Engineer: How does a binder cover exposed hydrophobic side chains while satisfying the charges around them? That is the problem at this largely helical site on an HPr family phosphocarrier protein from Marinococcus.

Target: MREVIVNIDSKQTISELSNLLQPFKAEVYLRKASEGNVQEINLKSFLGLVSTRLENGERVYLLAEGEDKEKALDAVEEYLS

Starting nanobody: QVQLQESGGGLVQAGGSLRLSCTVSGRTYFVLSLGWFRQAAGKGREFVAAMSKYDDDTYHTDSVKGRFTISKDSAKNTMYLQMNSLKPEDTAVYYCAHAYKPDVTTRESDYPNWGQGTQVTVSS

Predicted starting complex, target first:
């Protein structure tokens, strides 16, 4: 599990994560606190990303499962940091 | 878009060395692997070497193993091809290219975007 503080610039969008991740075999999940609960999103899901409001400064946690999970986590961490 | 710029080509005597560079710019988040191809006069493009962006996974075609080494400097968004023990048959235009696949690939069709190429000429 990796901790990331969301920090994207104006040239990036959160929804592009689903496109970035499609070539990877791994499934990548993002967890964040939401009103006393933990929300988990599959980052390959365009609809999940669009329905979730991620803002700069939020603390999130990344997890992945699959053969290339470390590469996928590296790519997401770079994108979000 | 992604832009690729090769440099470091030139004329060298057989047995000599050259180091090619490929600088990557633009939408670099989506560049997941990089490769070198070459094209000798009158021939098709052939794969030389490739590497993954996010690990040290590399692959070299058999004819260059032990002589050529692909590497990267992530801070400079630059890939290198160190070419040692050069032979006249290494004479070609060398192209760098990128793929949207995280695993290294030798297939030309997996590389949608290419540099302009740099000429390497090895004299006997």

Analyst: Every structure and every effect on binding here is computed from a model of the interface, not measured. Numbering is sequential along each chain, with no antibody scheme. Each variant is compared with its parent, the best design so far.

Engineer: Is predicted binding up, down or flat after Pro102→Phe in the binder's CDR3?

Analyst: Far down. Pro102 rests against the target's Pro23 and Phe24, and its backbone hydrogen-bonds to target Lys71. With phenylalanine no reliable complex emerges, perhaps because the ring is too bulky or the loop needs proline's shape.

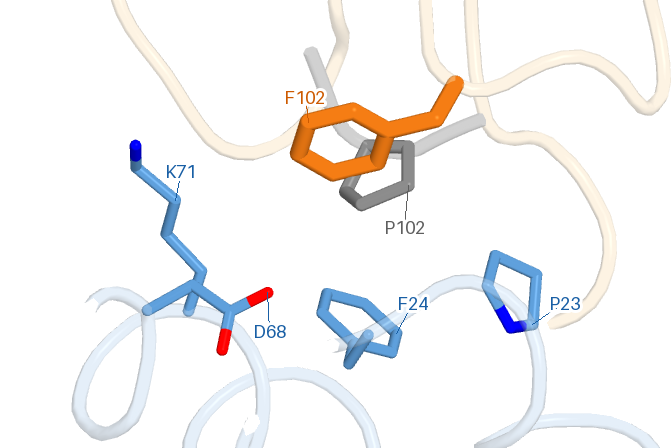
Pro102→Phe, with the old side chain gray, the new one orange, and target Pro23, Phe24, Asp68 and Lys71 blue. The close-ups each come from a single predicted structure, whose polar contacts are dashed; the text counts only contacts that most of the models share.

Engineer: Are Thr28→Ile in CDR1 and Tyr54→Phe in CDR2 together likely to harm binding?

Analyst: No, they are predicted to help, and this variant becomes the parent. Neither residue at 28 makes a steady contact. Position 54 keeps target Lys71, Asp74 and Ala75, gives up packing and a hydrogen bond with Glu78, and reaches Phe24. Either substitution could account for the gain.

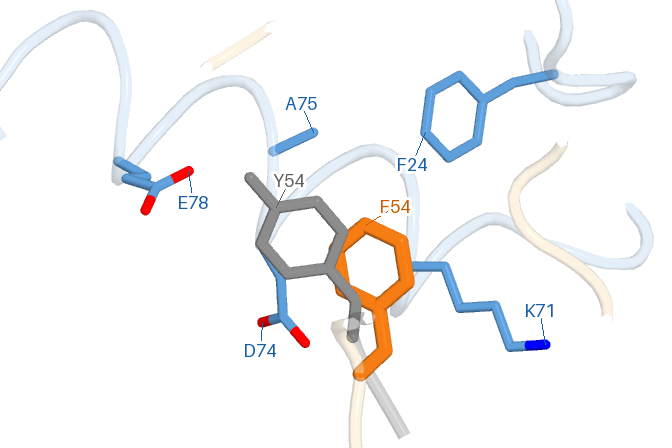
Tyr54→Phe with target Phe24, Lys71, Asp74, Ala75 and Glu78.

Engineer: Rate Leu32→Ile in CDR1 with Phe54→Glu: helps, hurts or neutral?

Analyst: The pair is predicted to hurt badly. Leu32 covers target Pro23 and Phe24 in the parent, but the variant cannot be placed with confidence. Replacing a ring with an acid near target Asp74 may contribute, as may the reshaped residue 32.

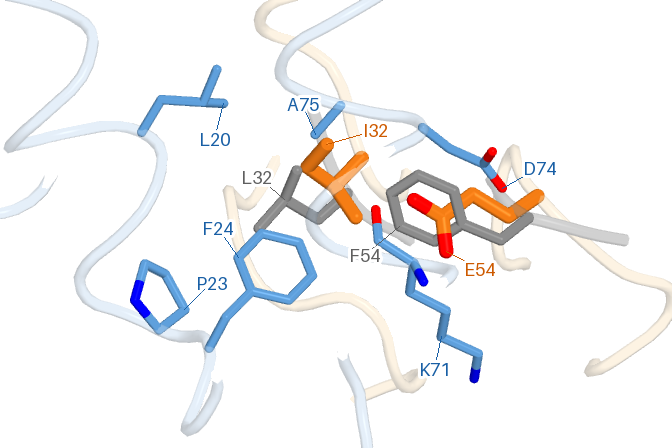
Leu32→Ile and Phe54→Glu with target Pro23, Phe24, Lys71 and Asp74.

Engineer: Which way does binding go after Pro102→Ile?

Analyst: Down, in the prediction. Isoleucine keeps target Pro23 and Phe24 and adds Lys71, while binder Tyr100 gains packing on Pro23 and a hydrogen bond to the target's Asn19 backbone. These contacts do not explain the decline.

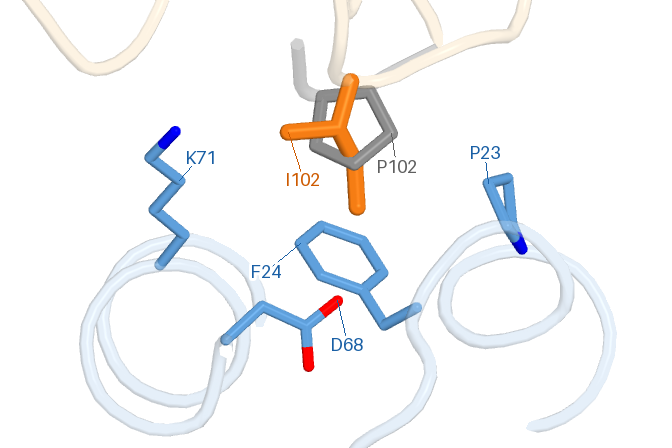
Pro102→Ile with target Pro23, Phe24 and Lys71.

Engineer: Is Pro102→Gly likely to be harmful?

Analyst: Yes, the predicted loss is large, and the binding pose becomes uncertain. Glycine removes the ring that meets target Pro23 and Phe24, and probably loosens the loop.

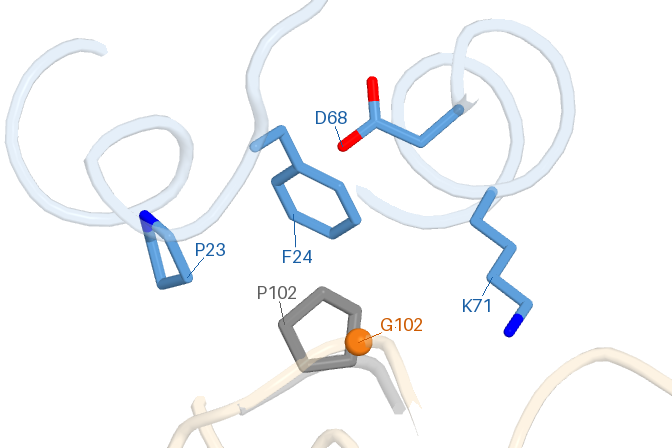
Pro102→Gly with target Pro23, Phe24 and Lys71.

Engineer: How do Arg27→Leu and Leu32→His, both in CDR1, rate together?

Analyst: They are expected to hurt greatly, leaving no dependable pose. Leucine cannot make Arg27's salt bridge to target Glu16, and histidine brings polarity to the Pro23 and Phe24 patch. Either could be responsible.

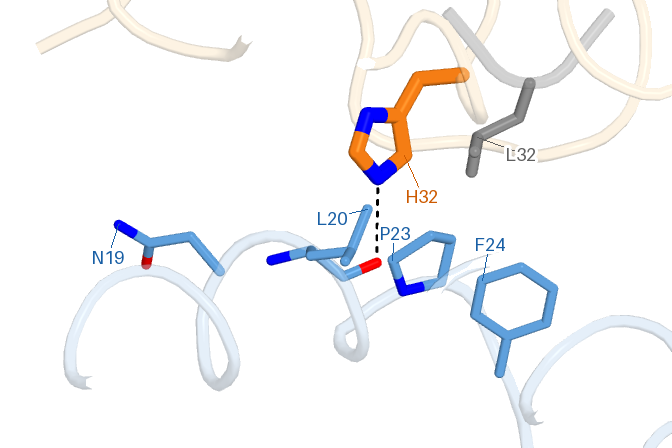
Leu32→His with target Leu20, Pro23 and Phe24.

Engineer: Up, down or flat after Asp103→Gln in CDR3?

Analyst: Predicted binding is down. The salt bridge to target Lys71 disappears, and glutamine only grazes Asp68. Binder Phe54 also loses target Phe24 and Lys71, suggesting that the charge pair steadies nearby packing.

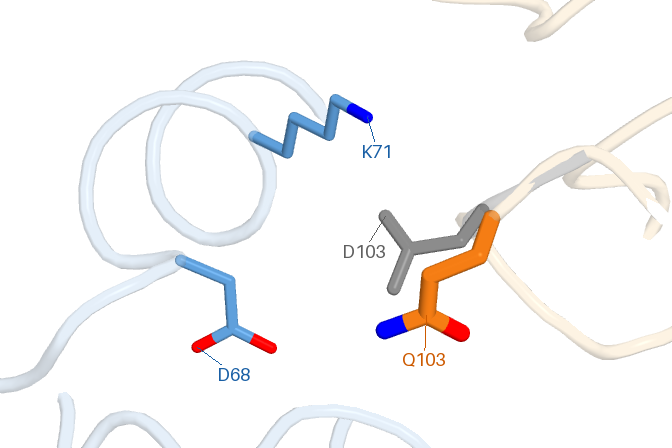
Asp103→Gln with target Asp68 and Lys71.

Engineer: Is Tyr29→Arg in CDR1 with Pro102→Ala likely to do harm?

Analyst: Yes, severe harm is predicted, with no convincing complex. The variant removes both the ring lying against target Gln12, Glu78 and Tyr79 and the proline on Pro23 and Phe24. This pairing cannot separate their effects.

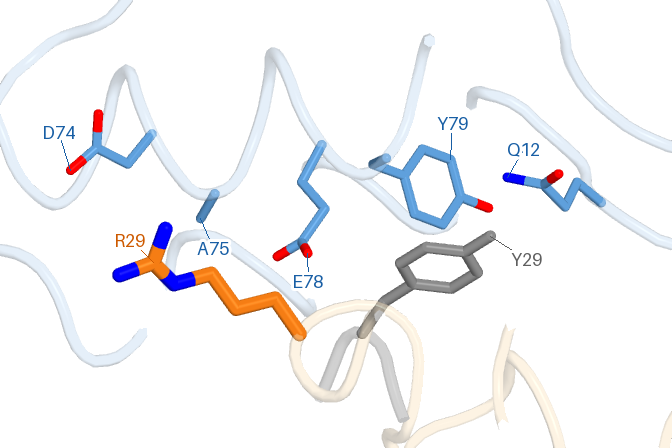
Tyr29→Arg with target Gln12, Ala75, Glu78 and Tyr79.

Engineer: Does Tyr29→Arg alone help, hurt or do neither?

Analyst: It hurts badly in the model, again leaving the pose unresolved. Despite target Glu78 nearby, a flexible cation apparently cannot replace the aromatic packing.

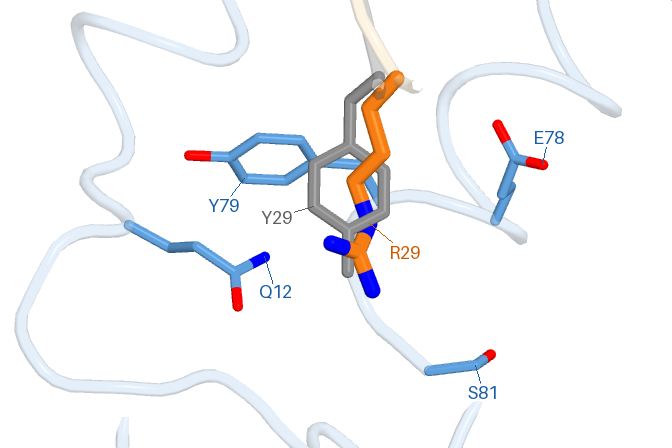
Tyr29→Arg with target Gln12, Glu78, Tyr79 and Ser81.

Engineer: Where does binding go with Tyr100→Trp and Pro102→Leu in CDR3?

Analyst: Down, as computed. Tyr100 only brushes target Pro23, whereas tryptophan covers Asn19, Leu20 and Pro23. Binder Tyr29 and Asp55 gain contacts too. However, Leu102 keeps only Phe24, binder Phe30 leaves Asn19, and Asp103 loses its salt bridge. The added packing seems not to repay those losses.

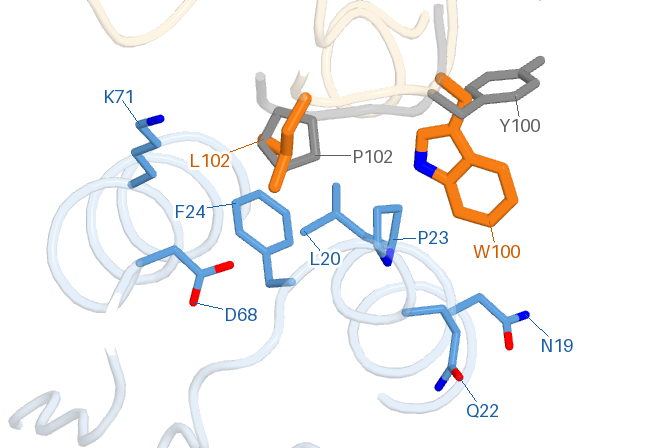
Tyr100→Trp and Pro102→Leu with target Asn19, Leu20, Pro23 and Phe24.

Engineer: Is Leu32→Ile by itself likely to be harmful?

Analyst: Yes, weaker binding is predicted. Isoleucine keeps target Phe24 but loses Pro23. Binder Phe54 loses Phe24 and Lys71, although Pro102 regains its backbone hydrogen bond. Branching closer to the backbone may fit this patch less well.

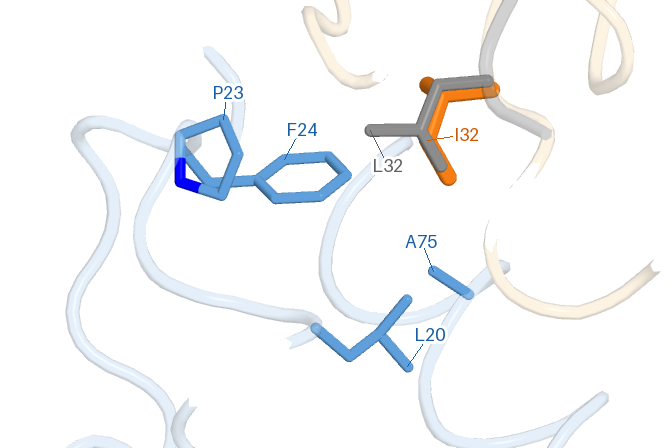
Leu32→Ile with target Leu20, Pro23 and Phe24.

Engineer: How does Phe30→Glu in CDR1 rate?

Analyst: It is predicted to hurt, and its placement is uncertain. Phe30 lies against target Glu16, Asn19 and Leu20, where an acid would plausibly repel Glu16 and cover Leu20 poorly.

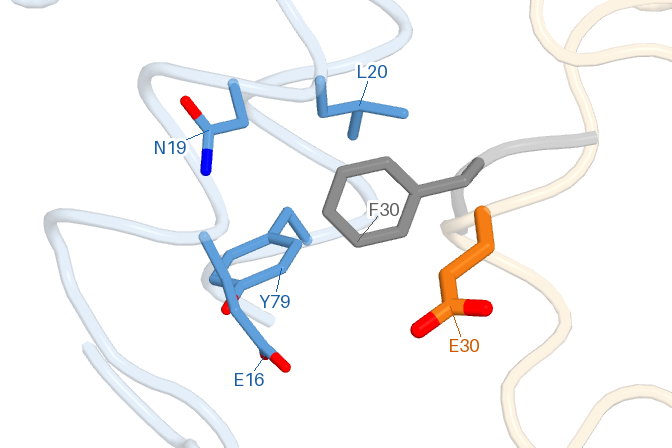
Phe30→Glu with target Glu16, Asn19 and Leu20.

Engineer: Up, down or flat for Leu32→Val?

Analyst: Far down in the prediction, without a trustworthy pose. Valine branches like isoleucine but is shorter, so it may fail to span target Pro23 and Phe24.

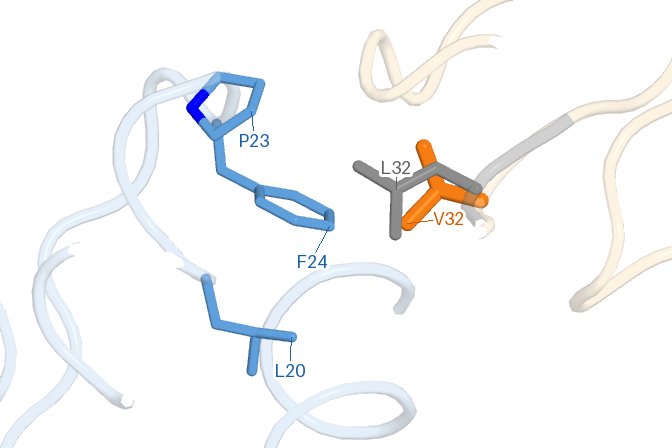
Leu32→Val with target Leu20, Pro23 and Phe24.

Engineer: Would Tyr29→Glu be expected to harm binding?

Analyst: Yes, that is the prediction. Glutamate retains target Tyr79 but loses Gln12 and Glu78, possibly repelled by the latter. Binder Phe30 also loses target Asn19, and Leu32 loses Pro23.

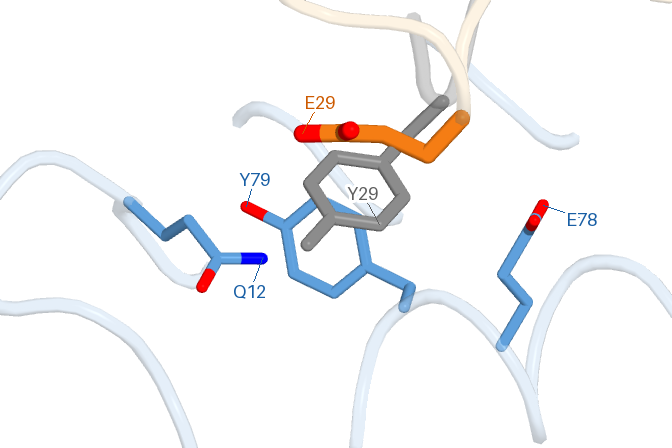
Tyr29→Glu with target Gln12, Glu78 and Tyr79.

Engineer: Rate Asp103→Arg: helps, hurts or neutral?

Analyst: It hurts greatly in the model, which finds no reliable arrangement. A positive charge replaces the partner of target Lys71, probably turning attraction into repulsion. That fits the milder loss with neutral glutamine.

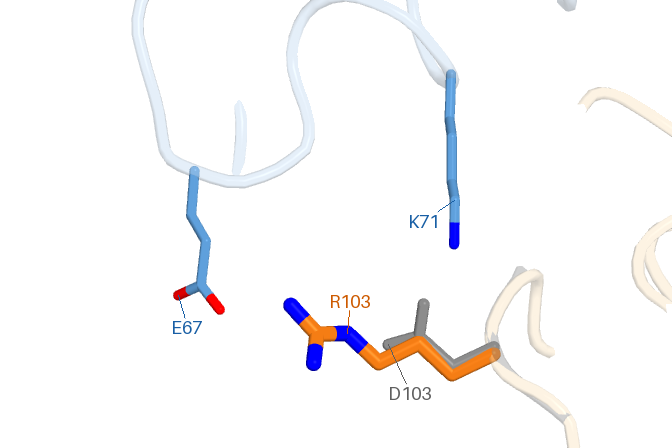
Asp103→Arg laid onto the parent's pose, with target Glu67 and Lys71.

Engineer: Which way does binding move with Phe54→Tyr and Tyr100→Asp?

Analyst: It is predicted to stay about flat, so the parent stands. Tyr54 regains the hydrogen bond to target Glu78 but loses Phe24, and binder Asp55 gains packing on Lys71. Asp100, like tyrosine, only skims target Pro23. The changes may be small or may cancel.

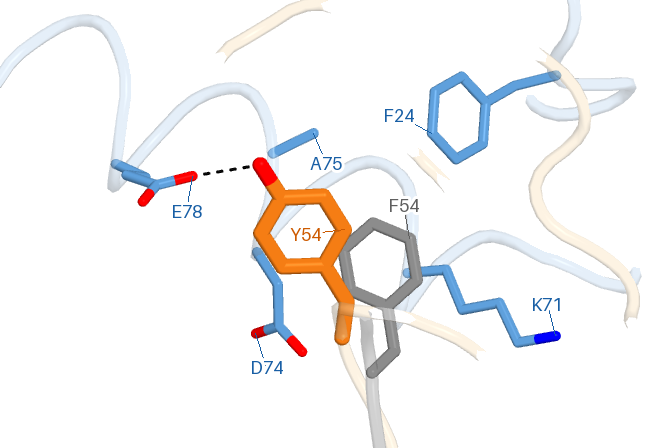
Phe54→Tyr with target Phe24, Lys71, Asp74, Ala75 and Glu78.

Engineer: Is Tyr29→Arg with Ser52→Tyr in CDR2 likely to be harmful?

Analyst: Yes, predicted binding falls steeply and the pose is unsettled. Ser52 has only a glancing contact with target Lys71 in the parent. Arg29 alone already causes a large loss, so all we learn is that Tyr52 does not rescue it.

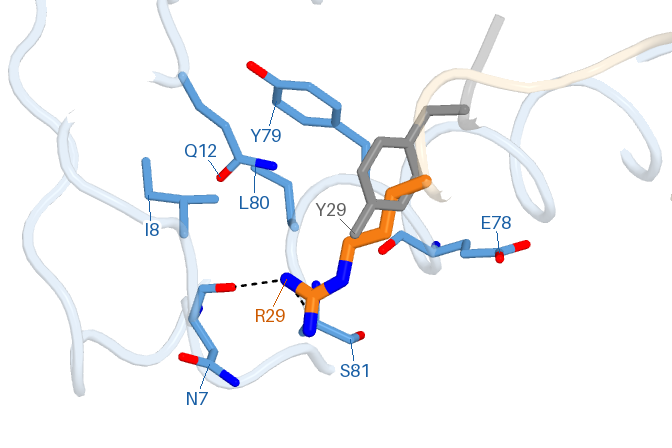
Tyr29→Arg with target Gln12, Glu78, Tyr79 and Leu80.

Engineer: Does Phe30→Met help, hurt or do neither?

Analyst: It is predicted to help greatly, and this variant becomes the parent. Methionine keeps target Glu16 and Leu20 and exchanges Asn19 for Tyr79. Its flexible, nonpolar chain may settle between the helices better than a rigid ring. Binder Arg27 now lies against target Lys11 and hydrogen-bonds to its backbone, Leu32 trades Pro23 for Leu20, and Phe54 loses Phe24.

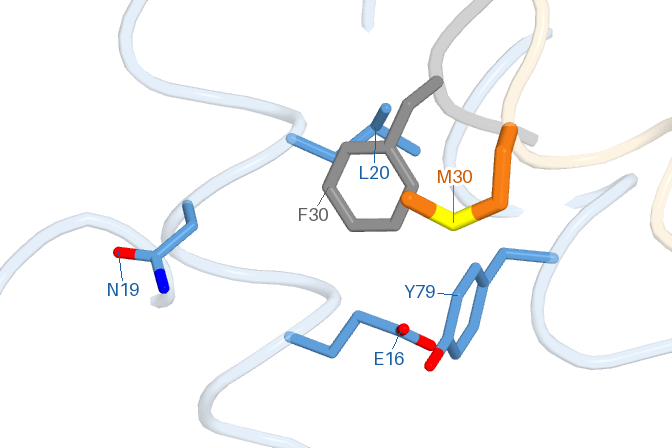
Phe30→Met with target Glu16, Asn19, Leu20 and Tyr79.

Engineer: Up, down or flat after Tyr100→Arg?

Analyst: Up, by prediction, and the substitution is kept. Tyrosine lightly touches target Leu20 and Pro23, and arginine merely brushes Pro23, so the contacts leave the gain unexplained.

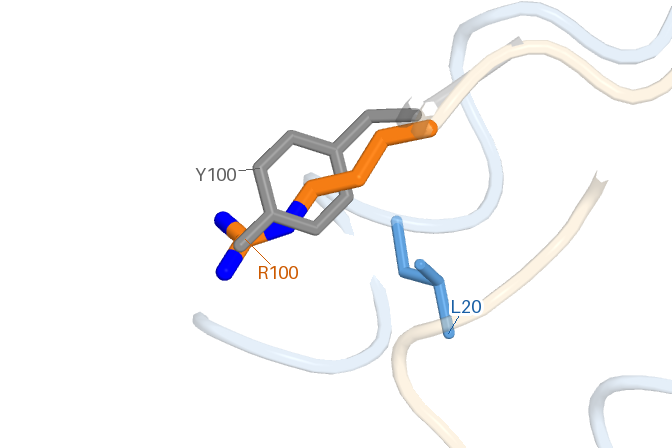
Tyr100→Arg with target Leu20.

Engineer: Which design is best overall?

Analyst: The one carrying Thr28→Ile, Phe30→Met, Tyr54→Phe and Tyr100→Arg. It is predicted to bind far better than the start, with a confidently modelled interface.

Its sequence: QVQLQESGGGLVQAGGSLRLSCTVSGRIYMVLSLGWFRQAAGKGREFVAAMSKFDDDTYHTDSVKGRFTISKDSAKNTMYLQMNSLKPEDTAVYYCAHARKPDVTTRESDYPNWGQGTQVTVSS

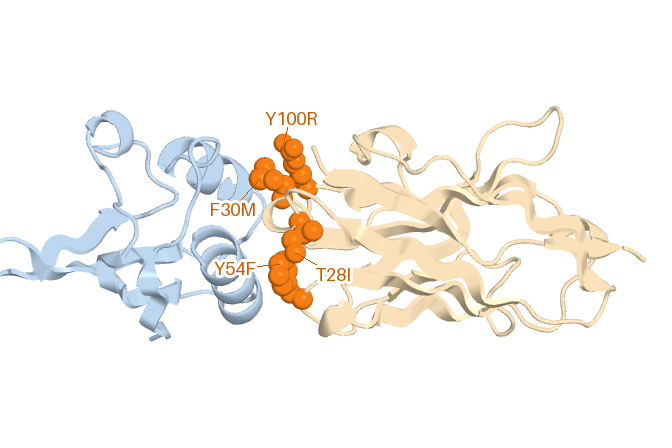
The final complex, with the target pale blue, the binder pale orange, and side chains that differ from the start as orange spheres.

Engineer: What does this target want from a binder?

Analyst: The predictions favor closely fitted nonpolar packing bordered by complementary charges. In CDR1, that means aromatic Tyr29 against target Gln12, Glu78 and Tyr79, flexible Met30 reaching Leu20 and Tyr79, and Leu32 on Leu20 and Phe24. Binder position 54 suits an aromatic ring against Lys71, Asp74 and Ala75, and 102 suits proline on Pro23 and Phe24.

Around these, binder Asp103 and Asp55 pair with target Lys71, Arg27 with Glu16, and Lys53 with Glu78, though only Asp103 is probed alone. Arginine is favored at binder position 100 for reasons that remain unclear.

The predictions argue against a charge at 29, an acid at 30, branching near the backbone at 32, replacing Pro102, and neutralizing or reversing Asp103. Extra contacts alone do not ensure better predicted binding.